# Reading a minibinder interface, mutation by mutation

The target is a PIN domain-containing protein from unclassified Candidatus Micrarchaeota.

Target sequence: MMALQRGGSVRLVVDANVFISAFLKDGMSRRIILDRRLELYAPEFLLQEYTKYSAELFVRSGLPREKALRLAVLLLSRIHFVTEGELIPYKEAAKHLTTDSKDEAYVACALAVGSDLWSRDRHLRQPRLRCWATEELAEKLFGNG

Starting binder sequence: SDKEENKFVAELFRILRKMDKKLPKDPKAVKEAAKAAKELAEKAKGPQADFLKSFFEYLAKNPEKFSNKSLAEFFEDDPEYKDLLD

A model of the two together, with the target as the first chain:
Amino acid sequence: MMALQRGGSVRLVVDANVFISAFLKDGMSRRIILDRRLELYAPEFLLQEYTKYSAELFVRSGLPREKALRLAVLLLSRIHFVTEGELIPYKEAAKHLTTDSKDEAYVACALAVGSDLWSRDRHLRQPRLRCWATEELAEKLFGNG
Amino acid sequence: SDKEENKFVAELFRILRKMDKKLPKDPKAVKEAAKAAKELAEKAKGPQADFLKSFFEYLAKNPEKFSNKSLAEFFEDDPEYKDLLD
Repeated sequence: MMALQRGGSVRLVVDANVFISAFLKDGMSRRIILDRRLELYAPEFLLQEYTKYSAELFVRSGLPREKALRLAVLLLSRIHFVTEGELIPYKEAAKHLTTDSKDEAYVACALAVGSDLWSRDRHLRQPRLRCWATEELAEKLFGNG
Repeated sequence: SDKEENKFVAELFRILRKMDKKLPKDPKAVKEAAKAAKELAEKAKGPQADFLKSFFEYLAKNPEKFSNKSLAEFFEDDPEYKDLLD
């Protein structure tokens, strides 16, 4: 079991686009989410959005409904959801680190947990908060060094 | 509200993540957690809540089937849940 200490495991906040990509395609994002060496986090906002839009997501997946539900459960079970209450102290700092209000929750989550971000959005790259692209994570986890 | 119901769903995932944390799993602990999670799922709404209620009911009756498998392996190998990732 991976430790929750900063030096013991890689902690990452998963953004919405990474989650959606992992759900829609059996590709690298899905493989990384399922890698148990990672400690994955997201704001409750991700769960709220998933719950609200899951019917559209299931249609886009092309999977039978029961298989889509099993896949969603499998992926979501890998993620620690951080409550909105836990994020409140970090919301103002997060506003100063991003210009997109939809990204604020994910940045606040990373600050609250003390983690890096996993996002395909290059606008989140900045000196104070490490942001990993999927290709960078894949090389770290599965590279032949 | 949707926020309150999402807290129930988040709690269900926390229970599931804890159950899937390491192998082997103690069937008695799986059964007890599954019974509690099923009752919590009845308070939640949304498509995943109904699925999780059924899943935890299954685990409460068959806790040993989850003892030596990760959730991913369970969905892949169990006849009712196989082919999830294929």

All structures and binding outcomes here are computational predictions, not measurements.

## Mutant 1: F13S

F13, in the binder's first helix, rests against target residues L47, V73, L76, S77 and F81. What happens when it becomes serine?

Prediction: The mutant binds far more weakly than the starting design and has no reliable docking position. A small, polar serine probably leaves this largely hydrophobic patch uncovered. The starting design remains the current lead.

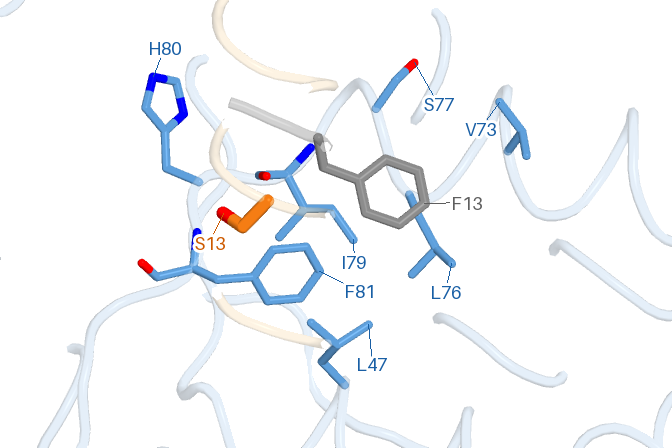
F13S overlaid on the earlier pose near target L47, V73, L76 and F81, with the old side chain gray, the new one orange and target residues blue. Only one of the repeated predictions is pictured each time, with dashes for its possible hydrogen bonds; the text follows the consensus of the predictions, so the two can differ.

## Mutant 2: D20Q

Binder D20, at the end of helix 1, forms a salt bridge and a backbone hydrogen bond with target R36. How does a neutral glutamine compare?

Prediction: It scores far below the current lead. The binder docks differently, and Q20 hydrogen-bonds to the backbone of target L76 and I79. The pairing with R36 may help hold the original orientation.

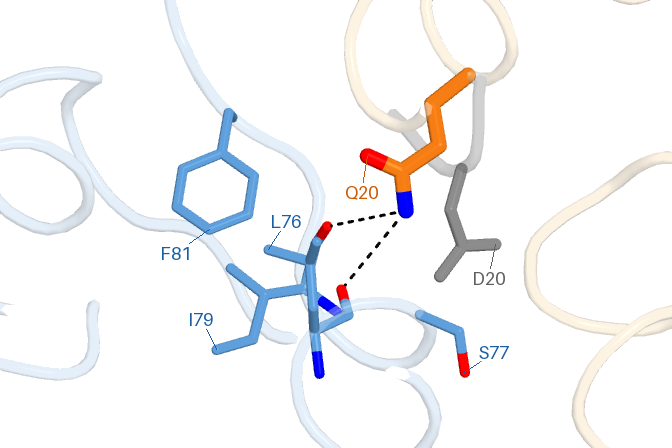
D20Q near target L76, S77 and I79, with the old binder overlaid on the new pose.

## Mutant 3: V9L

V9, in binder helix 1, touches target L47. What does the larger leucine do here?

Prediction: V9L binds more tightly and becomes the current lead. L9 still meets L47, while new hydrogen bonds link binder N6 to target T51 and binder Q48 to target Y50. The longer hydrophobic side chain probably fills the space more snugly.

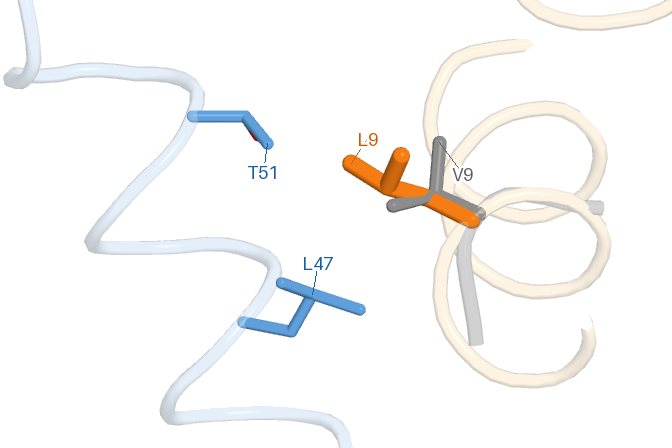
V9L beside target L47 and T51.

## Mutant 4: N6M and F75K

Binder N6, in helix 1, touches target Q48 and hydrogen-bonds to T51. Binder F75, in helix 5, lies against target R70, V73 and L74. How do methionine and lysine fare in their places?

Prediction: The calculation strongly disfavors the pair. M6 contacts target L47, Q48 and T51, but K75 finds no lasting partner. The binder shifts, and its L71 and A72 leave target L74. Losing the ring is a plausible cause, though the two effects cannot be separated.

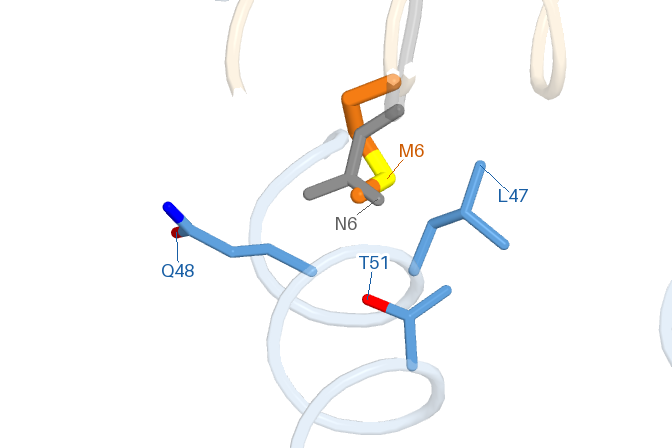
N6M beside target L47, Q48 and T51.

## Mutant 5: F75P

What if only binder F75 changes, trading its ring against target R70, V73 and L74 for proline?

Prediction: This is a much poorer binder. P75 makes no consistent contact, the pose moves, and binder L71 loses target L74. Proline lacks a backbone NH, so it may distort helix 5 as well as removing the ring.

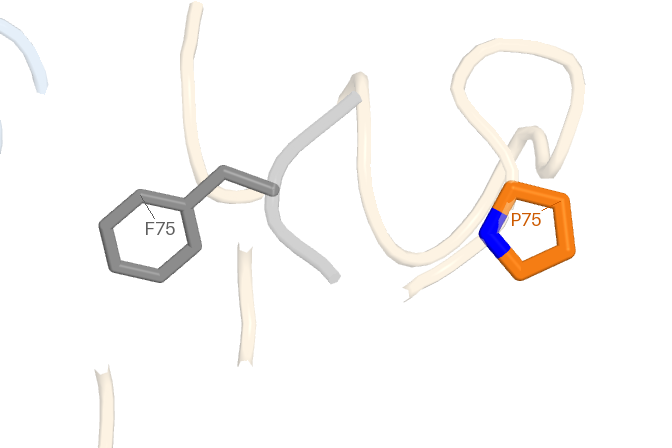
F75P, with the old binder overlaid on the new pose and no target residue close enough to draw.

## Mutant 6: N6V

Binder N6 touches target Q48 and hydrogen-bonds to T51. What comes of changing it alone, to valine?

Prediction: N6V scores above the current lead and replaces it, joining V9L. The hydrogen bond is gone, but V6 sits against target E44, L47 and Q48. Extending the nonpolar cover over L47 seems to be worth more than an exposed hydrogen bond, which competes with water.

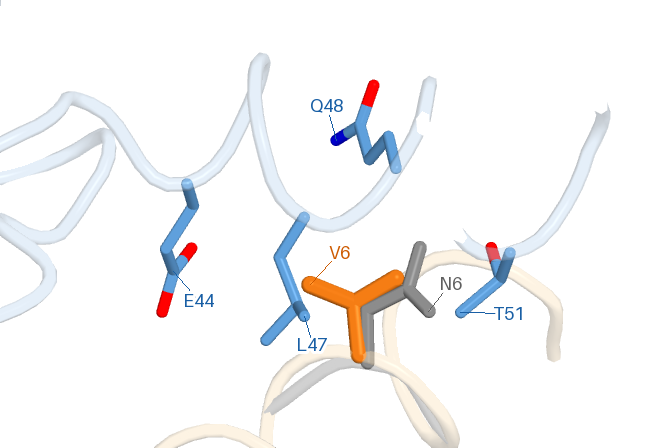
N6V among target E44, L47, Q48 and T51.

## Mutant 7: P47I and F51L

In binder helix 3, P47 only grazes target R65 and L69, while F51 lies across L69, R70 and V73. How does the helix do with isoleucine and leucine?

Prediction: The mutant binds more weakly than the current lead. I47 contacts target R65, and L51 contacts R65 and L69 but not R70 or V73. Leucine may cover too little of the surface, although P47I could share the blame.

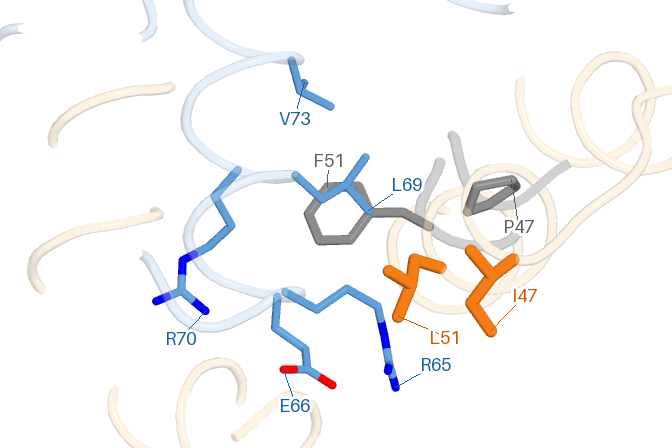
P47I and F51L near target R65, L69, R70 and V73.

## Mutant 8: F75H

Back at binder F75, which covers target R70, V73 and L74, what is the effect of histidine?

Prediction: Binding is about the same, so the current lead stays. H75 keeps target R70 and L74, and binder K82 gains contact with R70, though binder A72 loses L74. A flat ring, even a polar one, appears to do much of phenylalanine's job here.

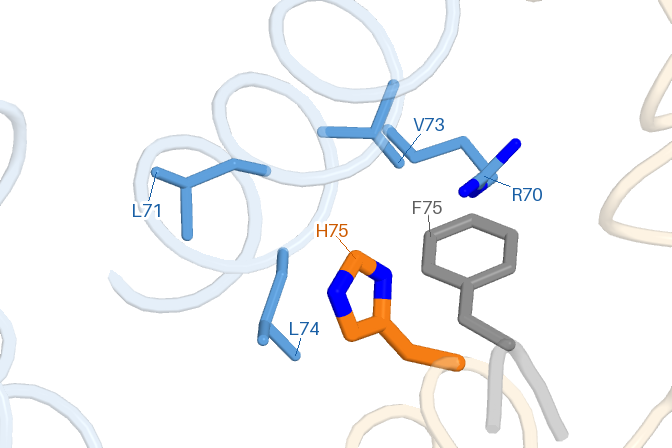
F75H beside target R70, V73 and L74.

## Mutant 9: F51V and F75N

Binder F51 and F75 both touch target R70 and V73. What follows when they become valine and asparagine?

Prediction: The combination is expected to hurt. V51 touches target E66 and L69, N75 has no stable contact, and binder Q48 loses its hydrogen bond to target Y50. The smaller side chains probably leave V73 poorly covered, but neither can be singled out.

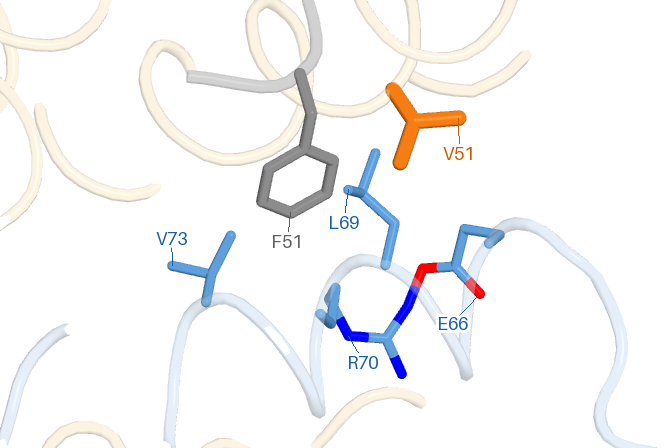
F51V near target E66, L69, R70 and V73.

## Mutant 10: L16Q and D20N

Along binder helix 1, L16 touches target S77 and D20 pairs with target R36. How does the binder respond to an amide at each position?

Prediction: It binds far more weakly, with no dependable placement on the target. Asparagine has aspartate's shape without its charge, so the result fits a role for the salt bridge. Making position 16 polar could also contribute.

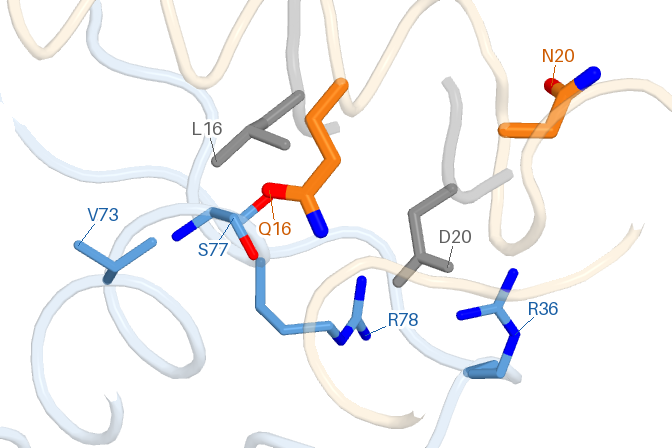
L16Q and D20N overlaid on the earlier pose, near target R36, S77 and R78.

## Mutant 11: F75D

Binder F75 lies against target V73, L74 and the positively charged R70. What does a negatively charged aspartate do there?

Prediction: F75D is a poorer binder than the current lead. D75 forms no persistent contact, even with R70. Taken with the histidine result, this suggests that the site wants a ring's broad surface more than an opposite charge.

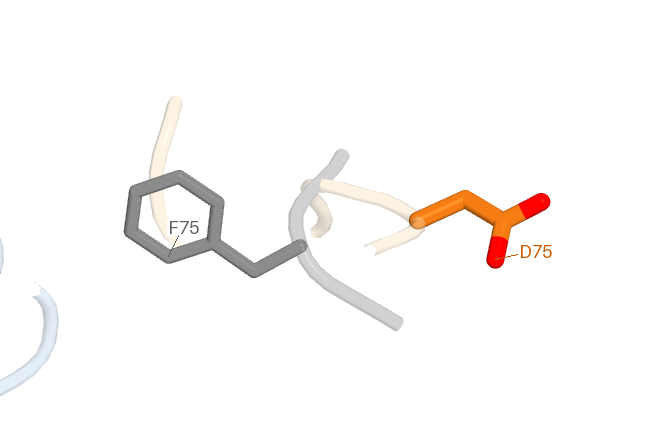
F75D, with the old binder overlaid on the new pose and no target residue within drawing range.

## Mutant 12: L71S and K82R

Binder L71, in helix 5, meets target L74, and binder K82, in the final loop, just brushes target R70. Where do serine and arginine leave the design?

Prediction: It scores far below the current lead. S71 loses its hold, and R82 remains marginal. Farther away, binder F13 loses target L47 and F81, and the D20 salt bridge breaks. Removing leucine is the likelier cause, perhaps by loosening the binder's fold too, but it is not tested alone.

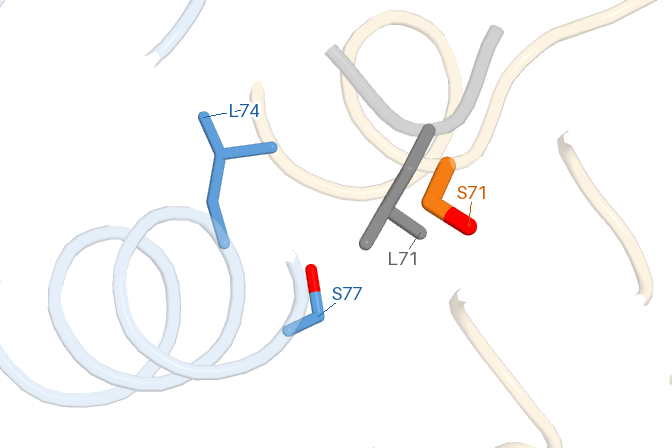
L71S near target L74 and S77.

## Mutant 13: R17Q and Q48H

Binder R17, in helix 1, touches target S77 and hydrogen-bonds to H80 and the I79 backbone. Binder Q48, in helix 3, hydrogen-bonds to target Y50 and touches L69. What do glutamine and histidine bring?

Prediction: The calculation favors the pair, and both mutations join the current lead. Q17 touches target S77 and H80 without the old hydrogen bonds, while H48 keeps its predecessor's contacts. Binder R14 gains a salt bridge to target E44 and contact with H80, and binder A10 reaches E44. The shorter Q17 may make room for R14, or the H48 ring may suit Y50; either could explain the gain.

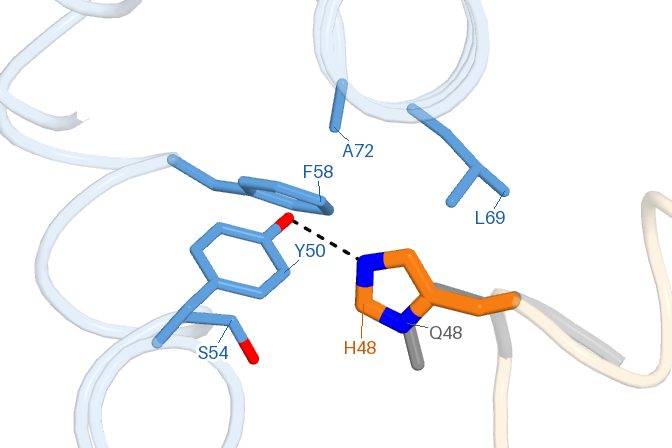
Q48H among target Y50, S54, F58 and L69.

## Mutant 14: V6E and F51H

Binder V6 touches target L47 and Q48, and binder F51 spans target L69, R70 and V73. How do glutamate and histidine compare?

Prediction: This mutant binds much more weakly, and its pose shifts. E6 gives up target L47 and contacts Q48 and T51. H51 keeps L69 and R70, but both it and binder F13 lose V73. Each mutation puts a polar group by a hydrophobic patch, so either could be responsible.

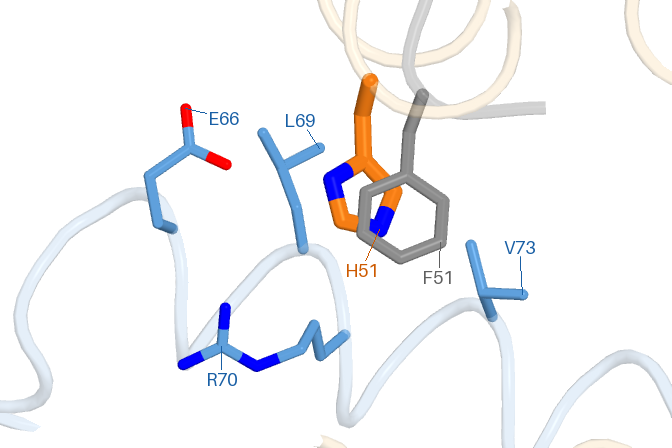
F51H near target E66, L69, R70 and V73.

## Mutant 15: D2Q

D2, at the start of binder helix 1, has no regular contact with the target. What does glutamine change?

Prediction: The mutant scores about level with the current lead, which is retained. Q2 also stays clear of the target, probably explaining why losing the charge matters so little.

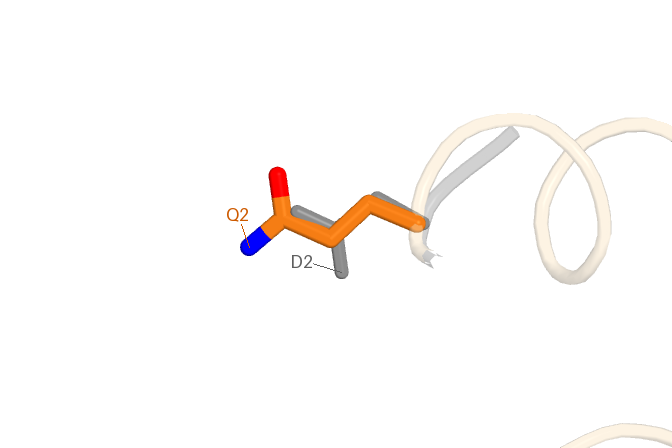
D2Q, with no target residue near enough to show.

## Mutant 16: E76M

Binder E76, next to F75 in helix 5, makes no lasting target contact. How does methionine fare?

Prediction: E76M is expected to hurt. M76 only skims target L74, while binder P47 loses target L69 and binder L84 loses target E66. The contacts do not make clear how these distant losses arise.

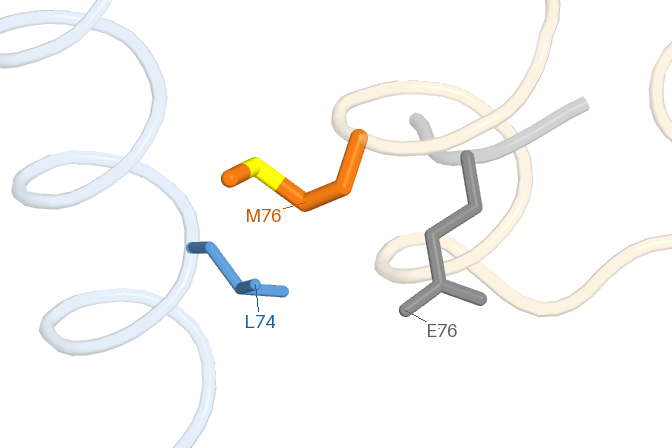
E76M beside target L74.

## Mutant 17: D20Y

Binder D20 holds target R36 through a salt bridge and a backbone hydrogen bond. What happens with tyrosine there?

Prediction: D20Y binds more weakly than the current lead. Y20 has no consistent partner, and binder K21 loses its backbone hydrogen bond to R36. As with glutamine and asparagine, the missing negative charge is a likely reason.

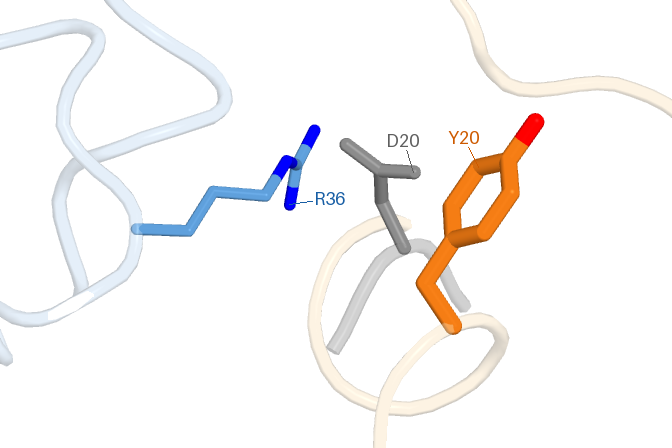
D20Y beside target R36.

## What this target wants

The best design is mutant 13, carrying N6V, V9L, R17Q and Q48H. It is predicted to bind far more tightly than the starting design, with a confidently modelled interface.

Final binder sequence: SDKEEVKFLAELFRILQKMDKKLPKDPKAVKEAAKAAKELAEKAKGPHADFLKSFFEYLAKNPEKFSNKSLAEFFEDDPEYKDLLD

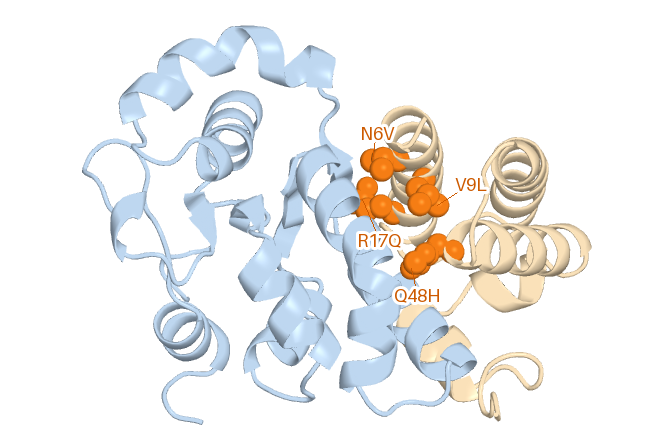
The final complex, with the target pale blue, the binder pale orange and side chains that differ from the start shown as orange spheres.

The predictions favor a hydrophobic face on binder helix 1: valine at 6 and leucine at 9 against target L47, and phenylalanine at 13 against target V73, L76 and F81. At its edges, binder D20 pairs with target R36, and binder R14 with target E44. Binder Q17, by target H80, and H48, by target Y50, are supported as a pair.

On the target's L69 to L74 stretch, the calculations favor a ring at binder position 75, either phenylalanine or histidine. Binder F51 and L71 also look worth keeping, as does L16 by target S77, although these were changed only alongside other residues.

The predictions argue against shrinking F13, neutralizing D20, or putting proline or aspartate at 75. Methionine at 76 is disfavored too, so added hydrophobicity seems to help only where it fits the target closely.